# Mutating a nanobody against Pseudomonas type II secretion system protein H

Target sequence: MMFALGVLSLLTHQGLTAYGKFSEELHLSATARELALALRGARNQAALRHQAVLVRPLEEDWGKGWRVILEHDGELLQEHRLGKPLRIATTSDRVVRFSARGAPLGVGFVGTTLDICPRTTLDSRHQVVLSPSGRVSLRSDEGRRCARG

Starting nanobody: QVQLVESGGGLVQAGGSLRLSCAASGRTYAIYAVGWFRQAPGKEREFVAAIRWRGGSTYYADSVKGRFTISRDNAKNTVYLQMNSLKPEDTAVYYCAATFSALSGRFIESDINYWGQGTQVTVSS

Computed backbone of the complex, before any changes:
Amino acid sequence: MMFALGVLSLLTHQGLTAYGKFSEELHLSATARELALALRGARNQAALRHQAVLVRPLEEDWGKGWRVILEHDGELLQEHRLGKPLRIATTSDRVVRFSARGAPLGVGFVGTTLDICPRTTLDSRHQVVLSPSGRVSLRSDEGRRCARG
Amino acid sequence: QVQLVESGGGLVQAGGSLRLSCAASGRTYAIYAVGWFRQAPGKEREFVAAIRWRGGSTYYADSVKGRFTISRDNAKNTVYLQMNSLKPEDTAVYYCAATFSALSGRFIESDINYWGQGTQVTVSS
């Protein structure tokens, strides 16, 4: 009886740990994909509407989600809220802006990378890269971190 | 659409105090920062003070540092400008302004999305 209870407890712990790691990776990869889609969609909307579009973090925190709005009047085009916040760090601006022609804009804009990390670690598992030309790429490069400076 | 309504302007003697209010309504979720500009007769409109909509970071023009304080009441979507030690050169129309982004990293006129109609502040000798 004591041996059987010990084995059952160990197996239960290992299963909960594996489920947690799998669930976390699904959340990270899905968030990276959704953010890349949001950036591409915002660029397309700006070009189609001939109006500047902003992509802004919710509550000034990309890890909580983002909004896509028209710059002119603030009309909400899309909102994506993360039910389970992550750590998302950027290399340049806290907002992404696309011009009426779909080109990325910003003071000193030279491209940006959004590193997508678990809430509890600084290890960047996925990156969403926006080039100065407006091209959006998904990457899973090793060695990157969400830490600032 | 964002609407900004200023209030609190008036006539005050030099050395006095006045508090301006700016009530924001409409798509306030789009606001990144709110601030104040002023324009004296015959002069260009100039920056006075700004506050971030969230987090509350503040920014002031050198001419008003130490005399003016900008603050925000989150529950009322209202920004205040407390103006102390007023001087005749503070006489101007004060405009509330809102921006949806701070692409320049500063609160500058070219980034402003919406303006209020202005409120007159007159400081007599």

The site on protein H combines strand residues, including Leu54, Arg56, Arg67 and Arg97, with acidic loops at Glu59–Glu60 and Glu71–Leu76. Numbering is sequential along each chain rather than by an antibody scheme. All structures and binding effects here are computed predictions, not measurements. Each trial mutates the parent, the best nanobody so far, and is compared with it.

## Trial 1: Ala30 to Ser, Tyr32 to Phe, Phe100 to Lys

In CDR1, Ala30 hydrogen-bonds through its backbone to target Arg56, while Tyr32 touches Arg56 and bonds to Arg94. In CDR3, Phe100 makes a backbone bond to Arg56 and lies against target Glu71, Asp73 and Gly74.

The variant ranks far lower and cannot be placed reliably. Losing a hydroxyl or an aromatic ring may matter, but the three effects are inseparable.

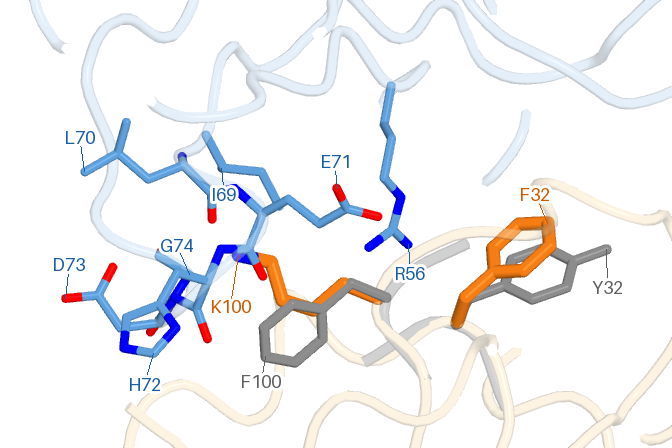
Phe100 to Lys and Tyr32 to Phe, overlaid on the parent's pose near target Arg56 and Asp73, with old side chains gray, new ones orange and target residues blue. Each close-up shows one of several predicted models, with close polar atoms joined by dashes; the text counts only contacts that most of the models share.

## Trial 2: Ala30 to Ile, Tyr32 to Asp, Ser104 to Trp

Ala30 and Tyr32 both meet target Arg56, whereas CDR3's Ser104 only grazes Val107.

By the model, this variant is far less likely to bind. Its position is uncertain, so crowding from the two larger side chains is only a guess.

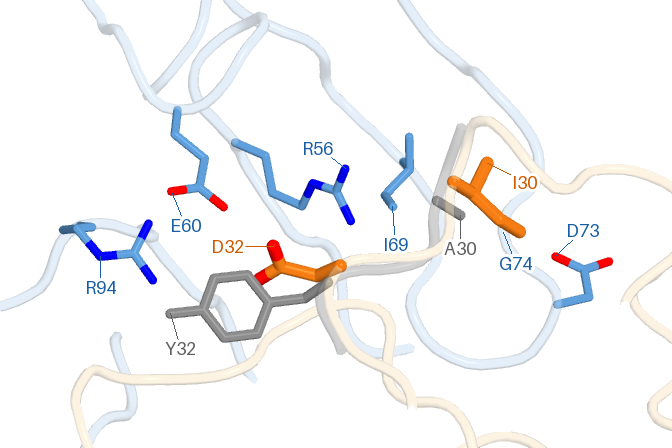
Ala30 to Ile and Tyr32 to Asp, with target Arg56, Glu60 and Arg94.

## Trial 3: Arg27 to Pro, Tyr29 to Phe, Ala30 to Ser

CDR1's Arg27 lies along target Asp73–Glu75, forming a salt bridge and a hydrogen bond with Asp73. Tyr29 rests against target Arg67 and Leu76 and bonds to the Gly74 backbone; Ala30 bonds to Arg56.

A large predicted loss follows, with no dependable binding geometry. Removing both a charge and a hydroxyl plausibly loosens the hold on the acidic loop.

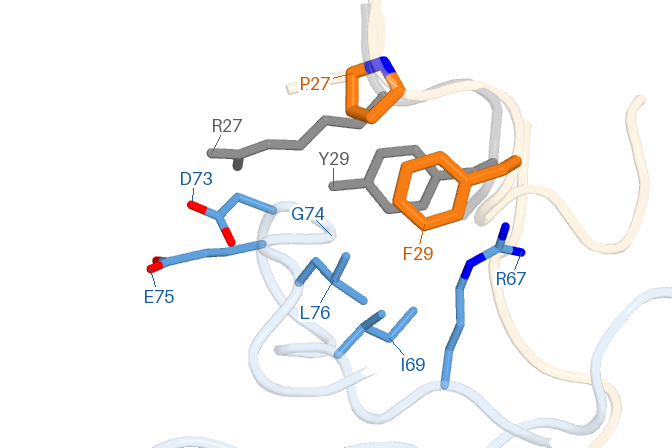
Tyr29 to Phe and Arg27 to Pro, overlaid on the parent's pose beside target Arg67 and Asp73–Leu76.

## Trial 4: Ala30 to Phe

Ala30 engages target Arg56 through its backbone.

The mutation is far inferior by the score, and the complex becomes uncertain. Phenylalanine has the same backbone groups, so its ring probably does not fit.

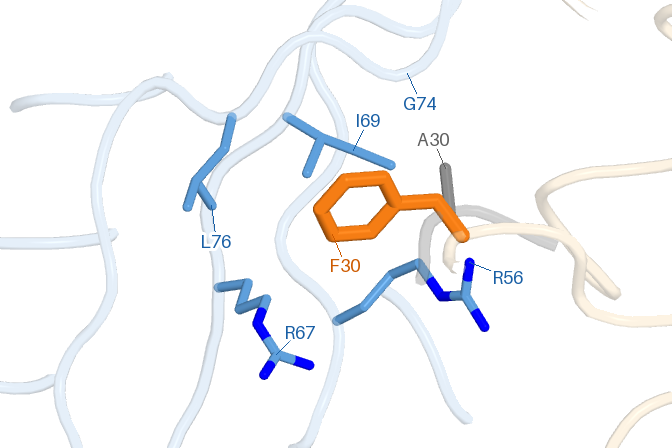
Ala30 to Phe, with target Arg56, Arg67 and Ile69.

## Trial 5: Tyr114 to Ser

Tyr114, at the end of CDR3, bonds to the backbone of target His72 and touches Asp73.

Serine is predicted to improve binding, and this variant becomes the parent. Ser114 makes no lasting target contact, and nanobody Ser101 leaves target Leu54. The contacts do not explain the gain.

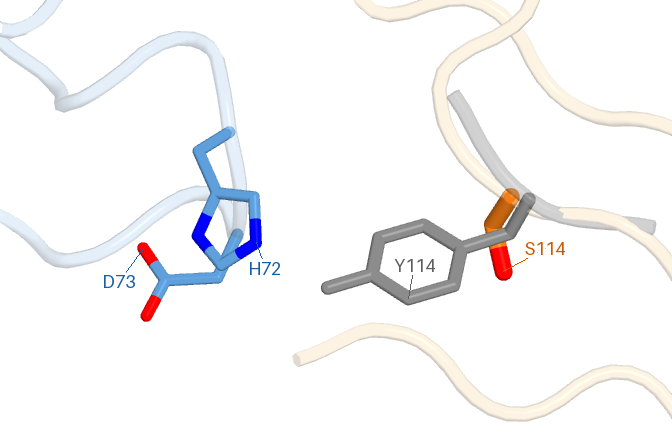
Tyr114 to Ser, with target His72 and Asp73.

## Trial 6: Arg54 to Asp, Gly55 to Ala, Leu103 to Pro

In CDR2, Arg54 touches target Glu59 and Glu60, forming a salt bridge with Glu59, while Gly55 has no stable contact. CDR3's Leu103 rests against target Arg97.

The combination ranks higher and is carried forward. Asp54 still touches Glu59 without the salt bridge, Ala55 gains a backbone bond to Glu60, and Pro103 keeps the Arg97 contact. Nanobody Ser101 returns to target Leu54. Alanine and proline may stiffen their loops usefully, but no single mutation can take the credit.

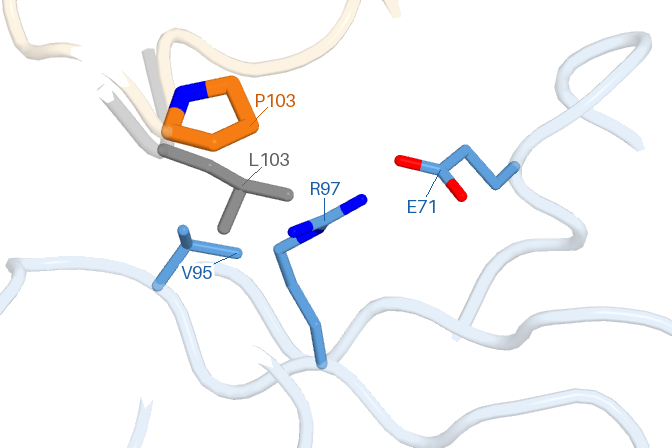
Leu103 to Pro, with target Val95 and Arg97.

## Trial 7: Ile31 to Asn

CDR1's Ile31 makes a backbone hydrogen bond to target Arg56.

The ranking is essentially unchanged, and the parent stays. Asn31 keeps the bond, and nanobody Ser101 gains one to target Glu71. The backbone appears to matter more here than the side chain.

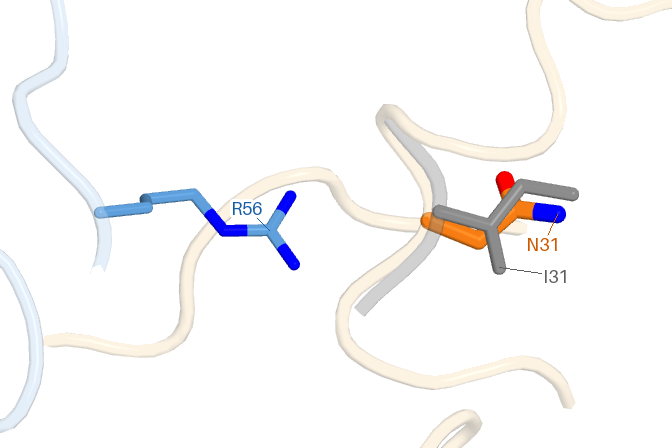
Ile31 to Asn, with target Arg56.

## Trial 8: Tyr29 to Lys

Tyr29 lies against target Arg67 and Leu76 and now bonds to the backbones of both Gly74 and Leu76.

Lysine is predicted to impair binding. It gains a salt bridge with target Glu79 and a backbone bond to Arg56, but brings positive charge against Arg67. Nanobody Ala30 and Arg52 pick up contacts with target Ile69 and Glu60, respectively, while Ala55 loses its bond. Repulsion and the loss of tyrosine's hydrogen bonds probably outweigh the additions.

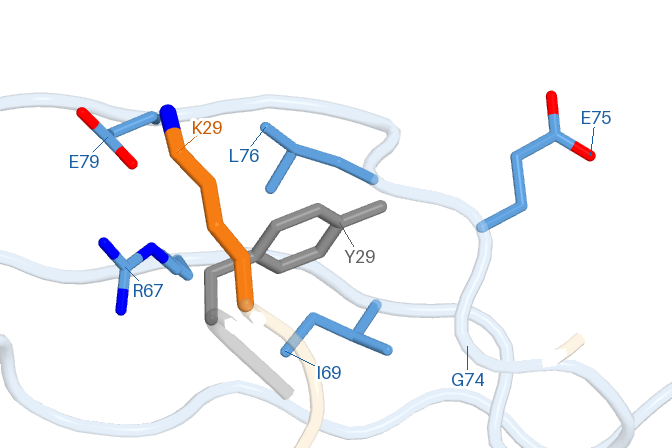
Tyr29 to Lys, with target Arg67, Leu76 and Glu79.

## Trial 9: Arg52 to Glu, Asp54 to Ser, Ser101 to Asp

CDR2's Arg52 forms a salt bridge with target Glu60, although it is also near Arg94. Asp54 touches target Glu59, and Ser101 touches target Leu54.

This variant is far inferior by the score, with no trustworthy placement. Glu52 might repel Glu60, and Asp101 might suit a leucine neighbor poorly.

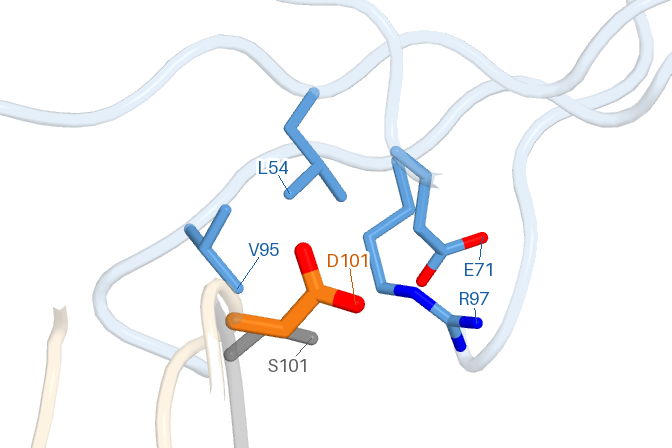
Ser101 to Asp, overlaid on the parent's pose near target Leu54 and Glu71.

## Trial 10: Tyr32 to Phe, Phe100 to Lys, Pro103 to Tyr

In this parent, Tyr32 rests against target Glu60. Phe100 covers target Asp73 and Gly74 and bonds to Arg56, while Pro103 meets Arg97.

The predicted loss is large, and the model finds no convincing complex. Two mutations recur from trial 1, casting suspicion on that pair without separating them.

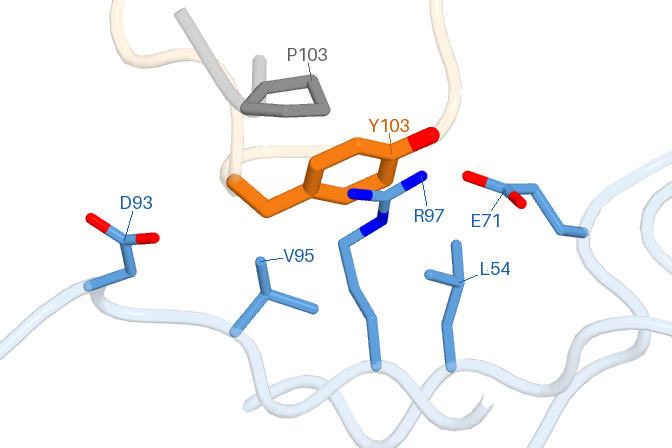
Pro103 to Tyr, overlaid on the parent's pose near target Val95 and Arg97.

## Trial 11: Arg27 to Phe, Tyr32 to Arg, Phe100 to Met

Arg27 and Phe100 both contact target Asp73 and Gly74; Tyr32 touches Glu60.

The variant ranks far lower, and its orientation is unresolved. Removing both a salt bridge and a ring from the same target loop may be too costly.

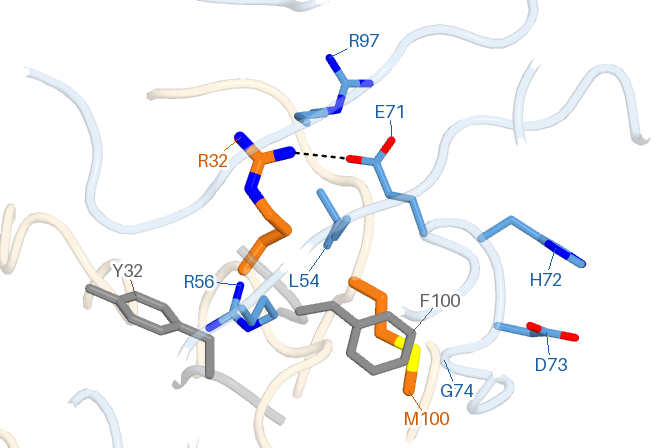
Phe100 to Met and Tyr32 to Arg, with target Arg56, Asp73 and Gly74.

## Trial 12: Arg27 to Ser, Phe100 to Tyr, Pro103 to Tyr

Arg27 pairs with target Asp73, Phe100 lies against the same loop, and Pro103 touches Arg97.

This design is less likely to bind, by the model. Tyr100 preserves phenylalanine's contacts, and Tyr103 adds target Leu105 and Gly106, bonding to the latter's backbone. Ser27, however, only brushes Asp73 and Gly74. The missing arginine is the likeliest cause, though it is not tested alone.

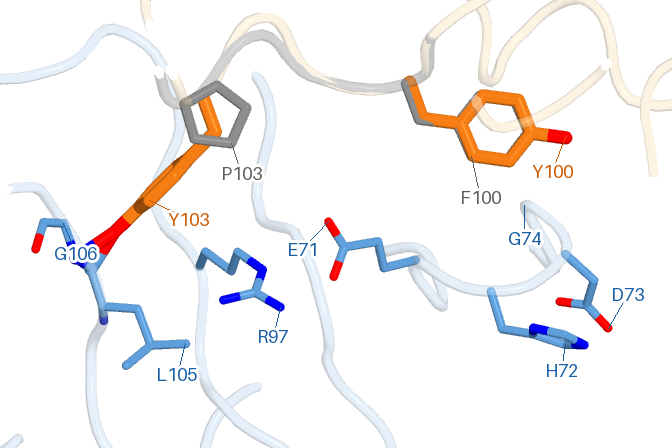
Phe100 to Tyr and Pro103 to Tyr, with target Asp73, Arg97 and Gly106.

## Trial 13: Tyr29 to Phe, Ile31 to Leu, Tyr32 to Trp

Tyr29 bonds to target Gly74 and Leu76, Ile31 bonds to Arg56, and Tyr32 touches Glu60.

These conservative substitutions are predicted to impair binding severely, leaving no reliable arrangement. The missing hydroxyl at 29 or the larger ring at 32 could be responsible.

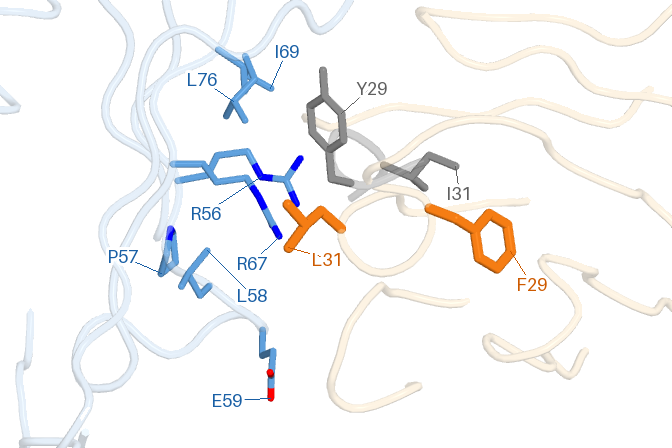
Tyr29 to Phe and Ile31 to Leu, overlaid on the parent's pose near target Arg56, Arg67 and Leu76.

## Trial 14: Phe100 to Pro

Phe100 lays its ring against target Asp73 and Gly74 while its backbone bonds to Arg56.

Proline ranks lower. It keeps the bond and touches target Leu54, but leaves the acidic loop, and nanobody Arg27 loses its packing against Asp73. The ring seems to help seat that loop.

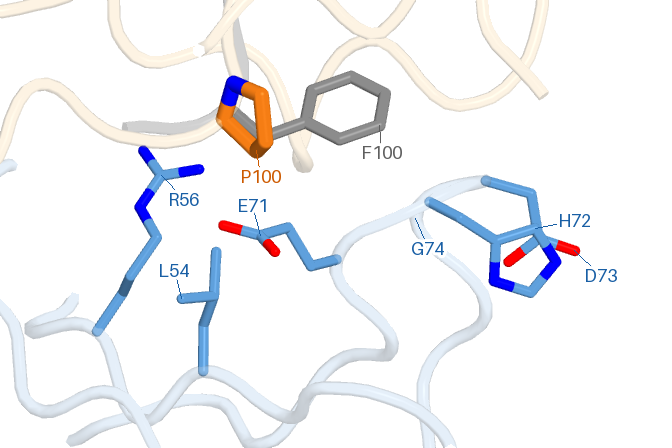
Phe100 to Pro, with target Leu54, Arg56, Asp73 and Gly74.

## Trial 15: Arg27 to Pro, Phe100 to Asp, Pro103 to Thr

Arg27 and Phe100 hold the target's Asp73 loop, and Pro103 meets Arg97.

The result is a large predicted loss with no credible placement. Removing a positive charge and adding a negative one probably suits this acidic surface badly.

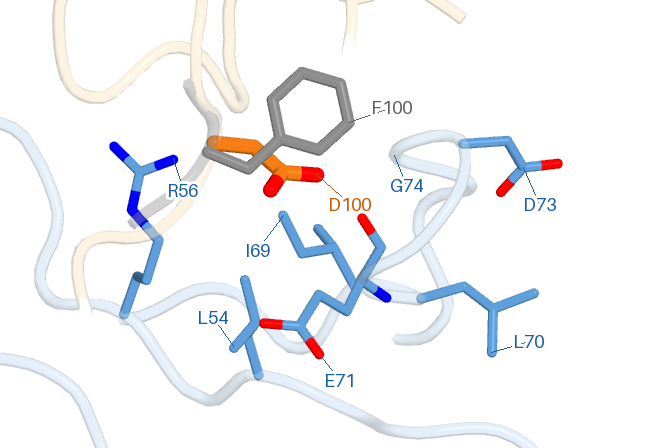
Phe100 to Asp, overlaid on the parent's pose near target Arg56, Glu71 and Asp73.

## Trial 16: Tyr32 to Glu

Tyr32 rests against target Glu60.

Glutamate is inferior by the score. It forms a salt bridge with target Arg56, but nanobody Ile31 loses its backbone bond to that arginine. The new charge pair apparently cannot replace this bond and the ring's contact.

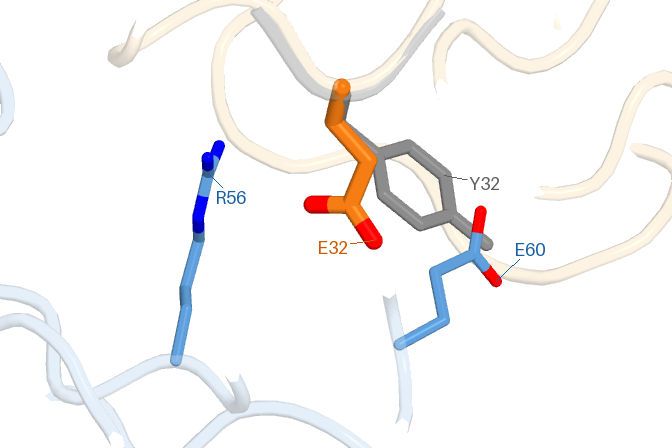
Tyr32 to Glu, with target Arg56 and Glu60.

## The resulting design

The best design comes from trial 6 and carries Arg54 to Asp, Gly55 to Ala, Leu103 to Pro and Tyr114 to Ser. It ranks far higher than the start, and its interface is predicted with confidence.

Final nanobody: QVQLVESGGGLVQAGGSLRLSCAASGRTYAIYAVGWFRQAPGKEREFVAAIRWDAGSTYYADSVKGRFTISRDNAKNTVYLQMNSLKPEDTAVYYCAATFSAPSGRFIESDINSWGQGTQVTVSS

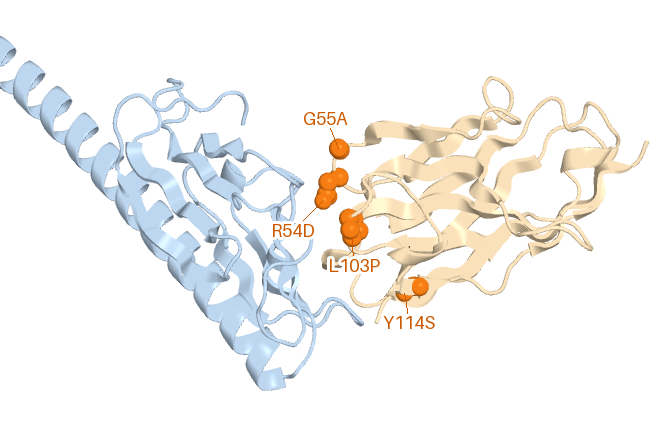
The final complex, with the target pale blue, the nanobody pale orange and side chains that differ from the start as orange spheres.

## What this target wants from a binder

The predictions favor gripping the target's Asp73–Leu76 loop with arginine at nanobody position 27, tyrosine at 29 and an aromatic ring at 100. Target Arg56 takes backbone bonds from positions 30, 31 and 100; alanine suits 30, while 31 accepts isoleucine or asparagine. Tyr32 and Arg52 meet target Glu60. Serine is preferred to tyrosine at 114, and Asp54, Ala55 and Pro103 are supported as a group. Evidence for Arg27 and Arg52 comes only from contacts and combined mutations.

The predictions disfavor bulk at 30, lysine at 29 beside target Arg67, glutamate at 32 and proline at 100. At both 29 and 32, a new salt bridge fails to make up for the tyrosine it replaces.